User: The target is cyclopropane-fatty-acyl-phospholipid synthase from Burkholderiales.

Target sequence: MIYEFKCRATGTVVMTQKVAERILAIIGKEPGSQGIILPDRMPDAIRTLEAAVEAEREAERRAKESTKEAAPEDEGEDEGAEKDRTPVVSLGQRAWPFIQMLKDAAAAEREITWGV

Starting minibinder: SMREEEFERIFRKFLKRLSELLDEYDDDLVFVFHSKPPPGMTPEEFEEMLDRYFEEIEKRVKA

This is the structural model for those sequences.
Amino acid sequence: MIYEFKCRATGTVVMTQKVAERILAIIGKEPGSQGIILPDRMPDAIRTLEAAVEAEREAERRAKESTKEAAPEDEGEDEGAEKDRTPVVSLGQRAWPFIQMLKDAAAAEREITWGV
Amino acid sequence: SMREEEFERIFRKFLKRLSELLDEYDDDLVFVFHSKPPPGMTPEEFEEMLDRYFEEIEKRVKA
Repeated sequence: MIYEFKCRATGTVVMTQKVAERILAIIGKEPGSQGIILPDRMPDAIRTLEAAVEAEREAERRAKESTKEAAPEDEGEDEGAEKDRTPVVSLGQRAWPFIQMLKDAAAAEREITWGV
Repeated sequence: SMREEEFERIFRKFLKRLSELLDEYDDDLVFVFHSKPPPGMTPEEFEEMLDRYFEEIEKRVKA
């Protein structure tokens, strides 16, 4: 299932369900098939989403420091960590298009809708 | 306008195809599409551009 976020002043942002619901939850919207963000609420949404991106970035940085500095007291294996290779795509990279949409929509005083 | 309606119809058709494709995959994907084509683009050119996007996405999700 995809979410289609529409605004007359911007391009359309399309997200798969998991990404969309995470972003909506961060900005305090109920996850669901329909919704609207009015321009008056966009500055708060931007601020909250940017704060979440920074918090994730900070947490990731601390985890890296912990892994490197505390270095292998146990030499626990990375084997349990599956050798992967997971494409590490941060919340910031996934949220950036929506953040830009919010900024452009706010500047144009146009609402964002989905599910309608 | 009739031309704007034609572009919108093409875009909605594309989104319907994309939704059907992605329903079978559990990837976390975000795309940005312009529902309004660049100035001067014909509806046929717009549809071709969206067909190319669809093919790239299809390759990615099936890879």

Reply: The structures and binding outcomes here are all predictions, with no experimental measurements behind them.

User: Good or bad for binding: Ser19→Pro with Val30→Ala in the binder?

Reply: Bad, by prediction, so the start remains the running best. Neither design docks reliably, leaving no contacts to compare. Proline may disrupt the first helix, while alanine suits the binder's strand less well than valine.

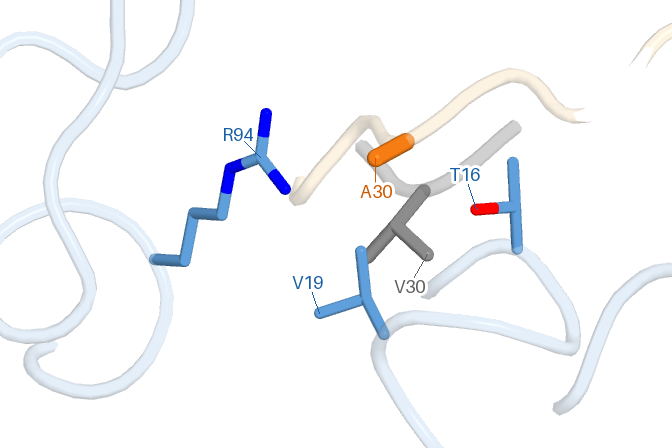
Val30→Ala, with the old binder overlaid on the new pose, shows the old side chain in gray, the new in orange, and target Thr16, Val19 and Arg94 in blue. In every panel, a dashed line is a polar contact in that particular model; some don't hold up in repeat predictions, and the text doesn't count them.

User: Would ordering Asp28→Glu with Phe33→Ile give me a better binder than I have now?

Reply: No, an equivalent one is predicted, and neither change is kept. With a longer acid in the loop and a smaller hydrophobic residue on the strand, the binder still has no dependable placement.

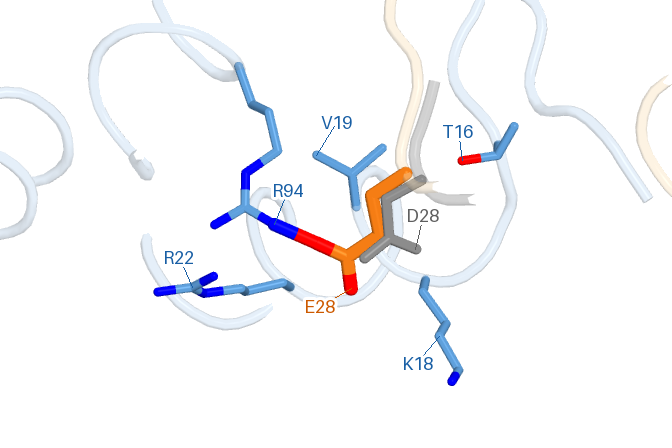
Asp28→Glu is shown with target Thr16, Lys18, Val19, Arg22 and Arg94.

User: Predict the direction in which Leu15→Met with Asp28→Glu shifts affinity.

Reply: Upward; predicted affinity rises, and this becomes the running best. The binder now docks convincingly. Met15, on the first helix, rests against target Glu4 and Val14. Glu28 lies against target Lys18 and Arg94, forming a salt bridge with the arginine. A longer acid plausibly suits that basic patch, but neither change is tested alone.

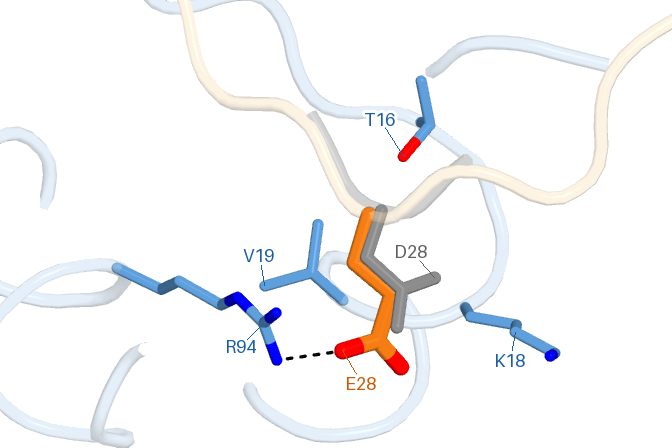
Asp28→Glu is shown with target Thr16, Lys18, Val19 and Arg94.

User: Claim: the variant with Asp26→Phe and Asp27→Pro binds about as well as the running best. True or false?

Reply: False; it is predicted to bind far worse. In the binder's loop, Asp26 only grazes target Lys18, while the backbone of Asp27 hydrogen-bonds to target Thr16. The variant has no reliable placement, perhaps because proline restricts that backbone and removes its amide hydrogen.

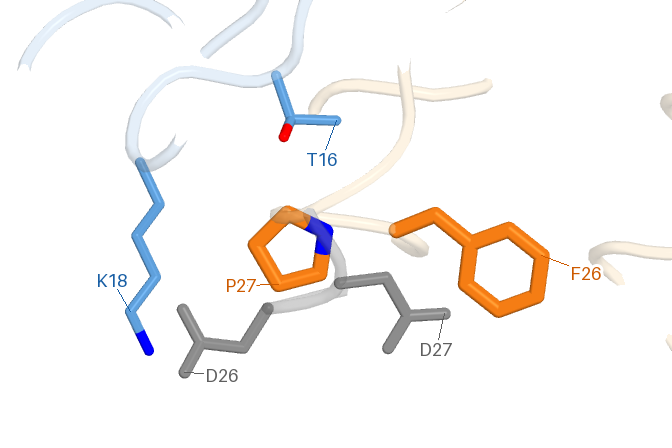
Asp26→Phe and Asp27→Pro appear with target Thr16 and Lys18.

User: Is Ser19→Phe with Asp27→Tyr good or bad for binding?

Reply: Bad, by a large predicted margin. The helix's small Ser19 sits against target Ile2, and Asp27 supplies the backbone bond to target Thr16. With two aromatic rings there, docking becomes uncertain. Crowding near target Ile2 or a distorted loop could be responsible.

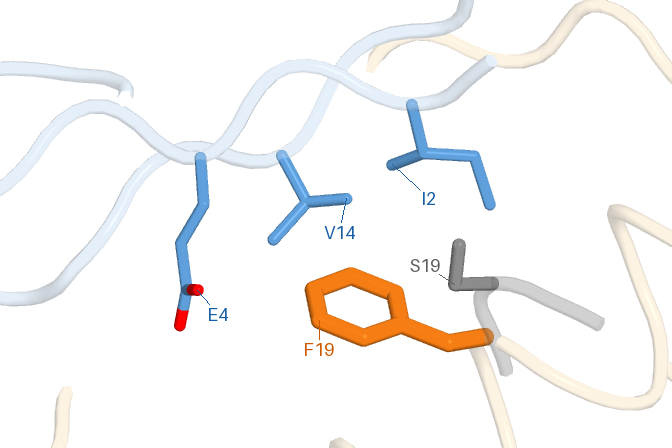
Ser19→Phe appears with target Ile2, Glu4 and Val14.

User: Would Asp26→Tyr with Phe31→Asp give me a better binder?

Reply: No, a far worse one is expected, with no trustworthy bound arrangement. Asp26 makes little contact, but Phe31, on the strand, meets target Val14 through both a backbone hydrogen bond and packing. Putting a charge against that hydrophobic side chain is a likely cost, though the changes are not separated.

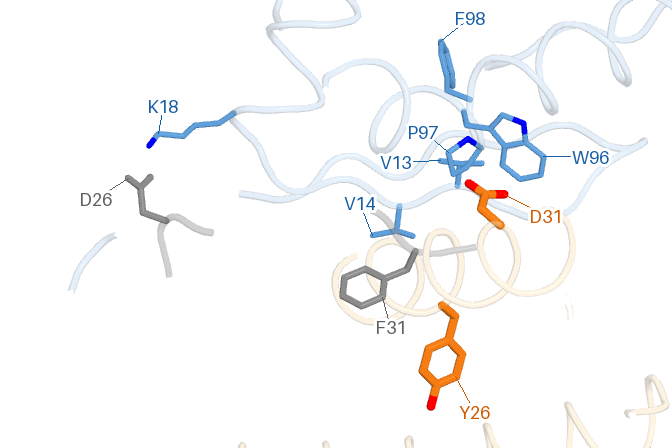
Asp26→Tyr and Phe31→Asp are overlaid on the earlier pose, with target residues including Val14, Lys18 and Pro97.

User: Which way does Met15→Glu with Glu28→His shift affinity?

Reply: Downward; computed affinity drops sharply, and the binder loses its clear placement. Glu15 would put an acid where methionine touches target Glu4 and Val14, while His28 gives up the negative charge paired with target Arg94. Either mismatch could hurt.

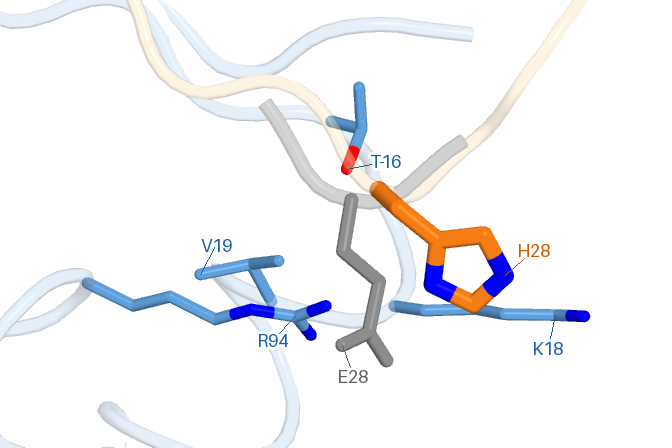
Glu28→His is drawn with target Thr16, Lys18, Val19 and Arg94.

User: True or false: Phe11→Ile with Arg12→Tyr leaves binding about the same?

Reply: False; modelled binding is far worse, with no settled position on the target. On the first helix, Phe11 only brushes target Glu4, whereas Arg12 forms a salt bridge with it. Losing that bridge may outweigh any relief from removing a positive charge near target Lys6.

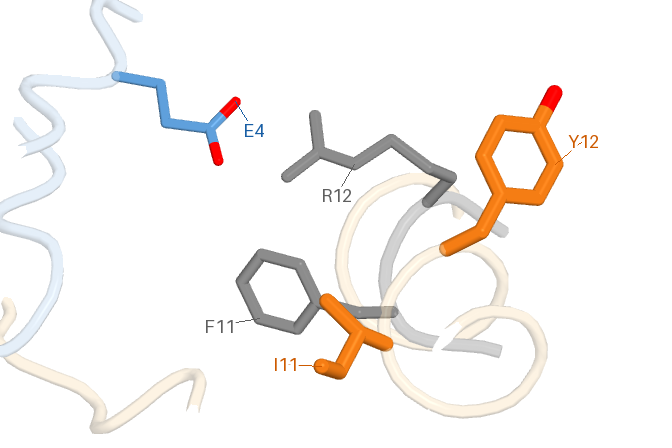
Phe11→Ile and Arg12→Tyr are drawn with target Glu4.

User: Good or bad: Glu28→Ile with Leu29→Ala?

Reply: Bad; predicted binding weakens and docking is unreliable. Isoleucine cannot replace the salt bridge from Glu28 to target Arg94. Leu29, on the strand, lies against target Thr16 and hydrogen-bonds to it through its backbone. Alanine could keep such bonds but offers less packing surface.

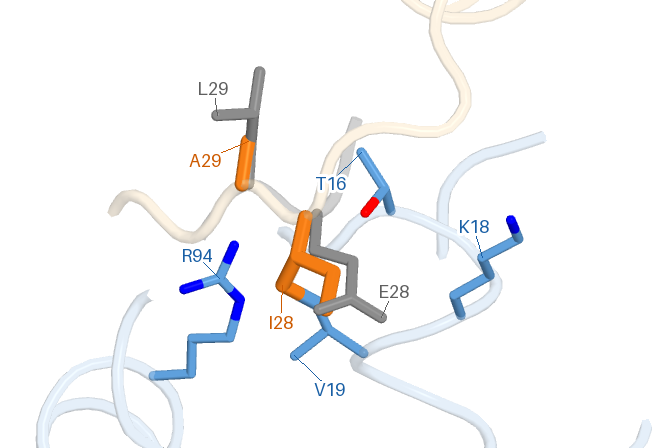
Glu28→Ile and Leu29→Ala appear with target Thr16, Lys18, Val19 and Arg94.

User: Would ordering Glu28→Gln with Phe33→Tyr get me a better binder?

Reply: No, the prediction is a much worse binder that cannot be placed with confidence. Glutamine keeps the length of Glu28 but lacks its charge for target Arg94. Phe33 pairs its backbone with target Thr12 and touches target Val14, where an added hydroxyl may fit poorly. Either change could be responsible.

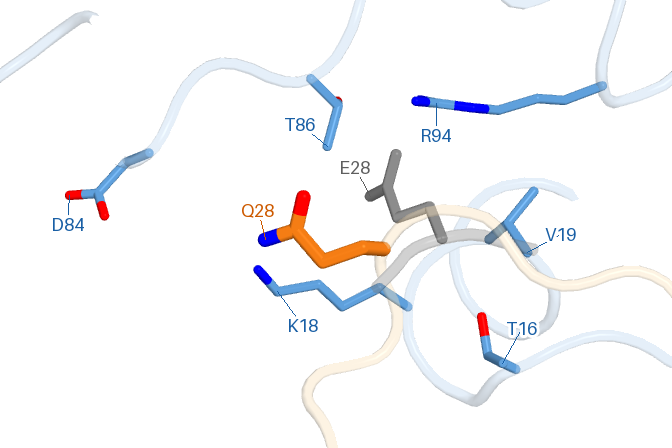
Glu28→Gln is overlaid on the earlier pose, with target residues including Lys18, Val19 and Arg94.

User: Predict how Asp27→Gly shifts affinity.

Reply: Upward; predicted affinity rises greatly, and Gly27 joins the running best. Its backbone bond to target Thr16 persists, while its neighbours gain contacts: Tyr25 with target Thr16, and Glu28 with target Val19. Binder Asp23 now bonds to the backbone of target Met1 through its own backbone instead of its side chain. Glycine's flexibility probably lets the loop settle more closely.

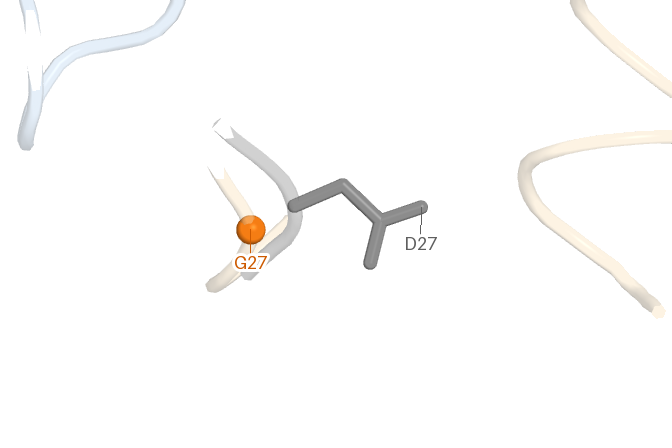
Asp27→Gly is shown with no target residue near enough to draw.

User: Claim: the variant with Phe33→Ile and Arg60→Glu binds about as well as the running best. True or false?

Reply: True, as predicted, and neither change is kept. Ile33 retains the backbone bond to target Thr12 but loses contact with target Val14, and binder Val32 trades target Pro97 for Gly11. The ring at 33 thus seems dispensable. Position 60, on the second helix, makes no lasting target contact with either charge.

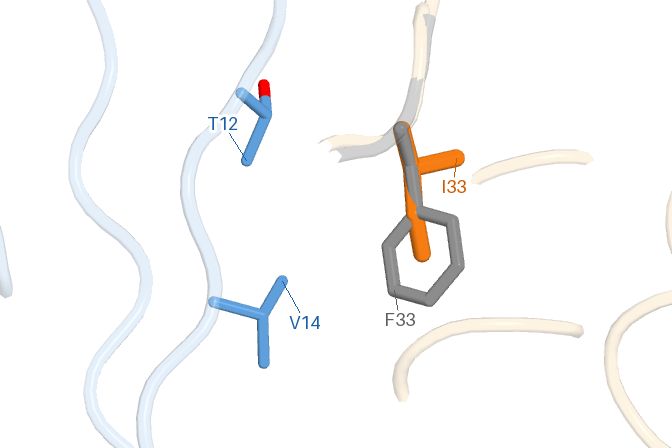
Phe33→Ile appears with target Thr12 and Val14.

User: Is Glu28→Asp good or bad for binding?

Reply: Bad, in the prediction, so Glu28 stays. In the running best it touches target Lys18, Val19 and Arg94, though without a salt bridge in this comparison. Aspartate forms that bridge to Arg94 but loses Lys18, suggesting that reach matters as well as charge.

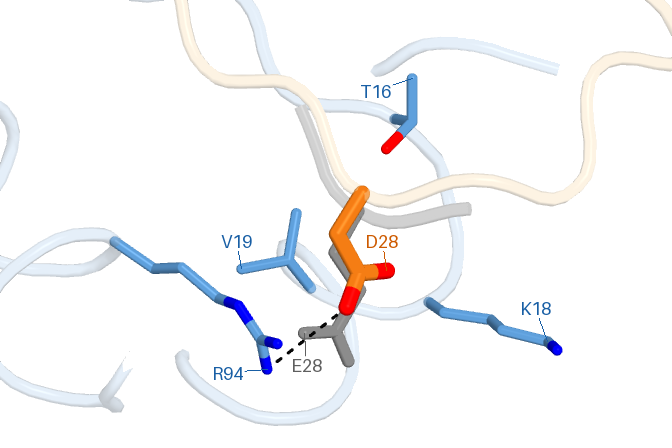
Glu28→Asp is shown with target Thr16, Lys18, Val19 and Arg94.

User: Would Leu29→Val with Phe31→His give me a better binder?

Reply: No, a far worse one is predicted, with no dependable docking. Leu29 and Phe31 hold the strand against target Thr16 and Val14, respectively, through backbone bonds and packing. A shorter side chain and a more polar ring may cover that surface too poorly.

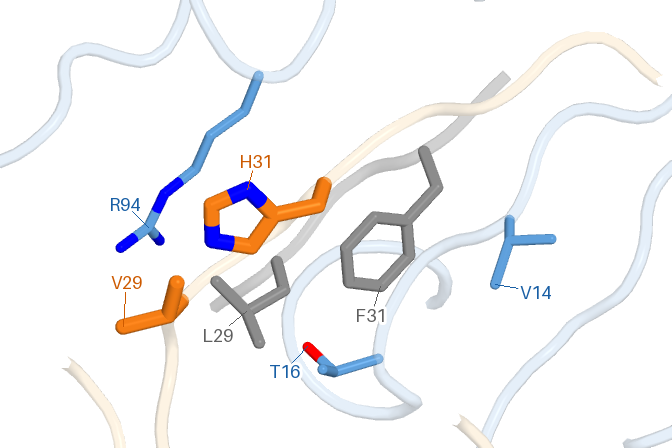
Leu29→Val and Phe31→His appear with target Val14, Thr16 and Arg94.

User: In which direction does Met15→Ile with Phe31→Trp move affinity?

Reply: Upward; expected affinity rises, and both changes enter the running best. Trp31 keeps the backbone bond and packing with target Val14, and its larger ring also reaches target Thr16. Ile15 still touches target Glu4 but loses Val14, while binder Val32 gains contact with target Gly11.

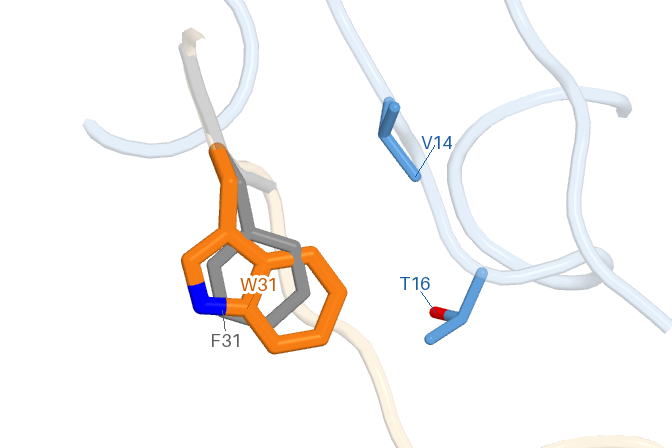
Phe31→Trp is drawn with target Val14 and Thr16.

User: True or false: the Trp31→Phe variant and the running best bind about equally?

Reply: False; the variant is predicted to bind worse, so Trp31 stays. Phenylalanine keeps the contacts with target Val14 but no longer reaches Thr16, and binder Val32 loses target Gly11. This single change shows that tryptophan helps in this design, probably through its broader surface.

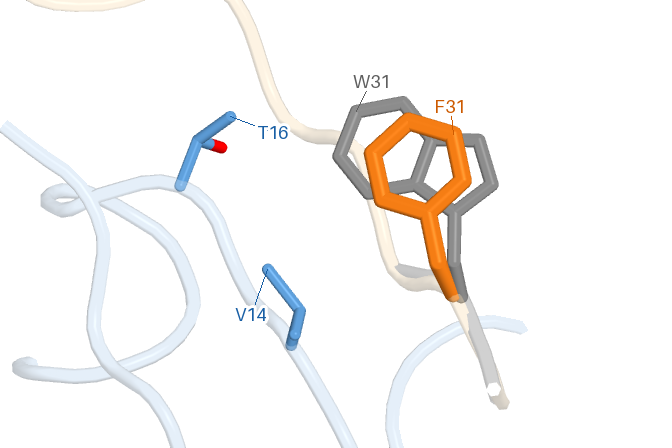
Trp31→Phe is drawn with target Val14 and Thr16.

User: Good or bad for binding: Trp31→Phe with His34→Pro?

Reply: Good, by prediction, and this becomes the running best. Since Trp31→Phe alone hurts, the credit goes to Pro34, in the loop after the strand. The contacts do not explain it: His34 rests on target Gly11, whereas proline only skims target Thr12. Binder positions 31, 15 and 32 also lose target Thr16, Glu4 and Gly11, respectively. Proline might stiffen the strand's exit in a useful shape.

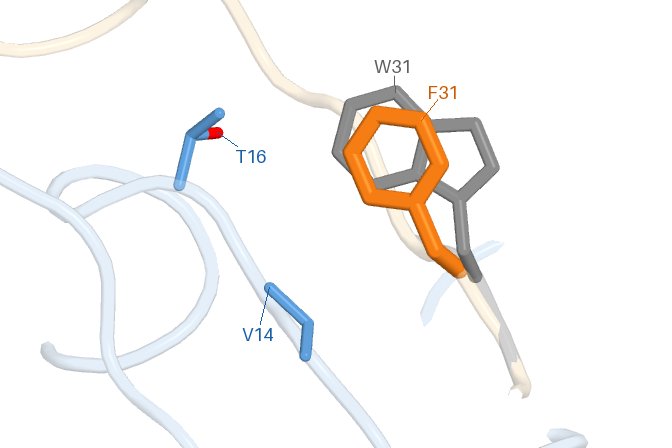
Trp31→Phe appears with target Val14 and Thr16.

User: Which design is best overall?

Reply: That last variant, which is predicted to bind far better than the start. It carries Leu15→Ile, Asp27→Gly, Asp28→Glu and His34→Pro.

Final sequence: SMREEEFERIFRKFIKRLSELLDEYDGELVFVFPSKPPPGMTPEEFEEMLDRYFEEIEKRVKA

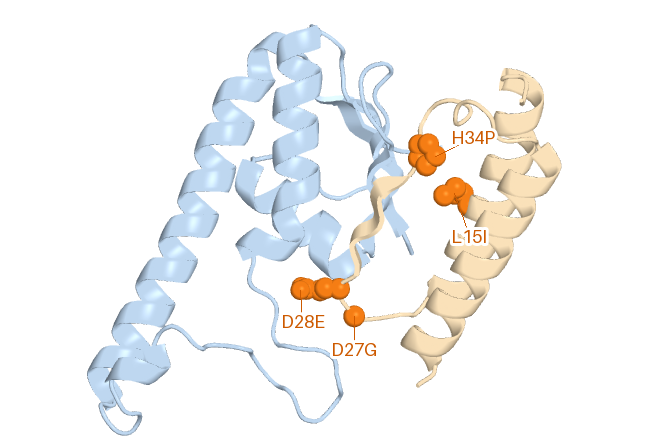
The whole complex shows the target in pale blue and the binder in pale orange, with side chains that differ from the start as orange spheres.

User: What does this target want from a binder?

Reply: The predictions favor a strand that pairs with the target's own, with binder positions 29, 31 and 33 bonding to the backbones of target Thr16, Val14 and Thr12. They favor hydrophobic side chains along it: leucine at 29, phenylalanine or tryptophan at 31, and phenylalanine or isoleucine at 33. Between these, Val30 meets target Met15, Val19, Arg94 and Pro97, and Val32 also touches that proline.

Around the strand, they favor glycine at 27, proline at 34, and a long acid at 28, where glutamate finally bridges target Arg22 and Arg94. Trp31 together with Pro34 is untested. On the first helix, Arg12 pairs with target Glu4, while Leu18, Ser19 and Leu22 gather around target Ile2. The backbones of binder Leu22 and Asp23 hold target Met1.

The predictions argue against shortening the acid at 28. Less certainly, because these changes come in pairs, they disfavor neutralizing it, removing Arg12, placing an acid at 15, trimming 29 or 30, putting aspartate or histidine at 31, and introducing proline or a bulky ring at 19 or 27.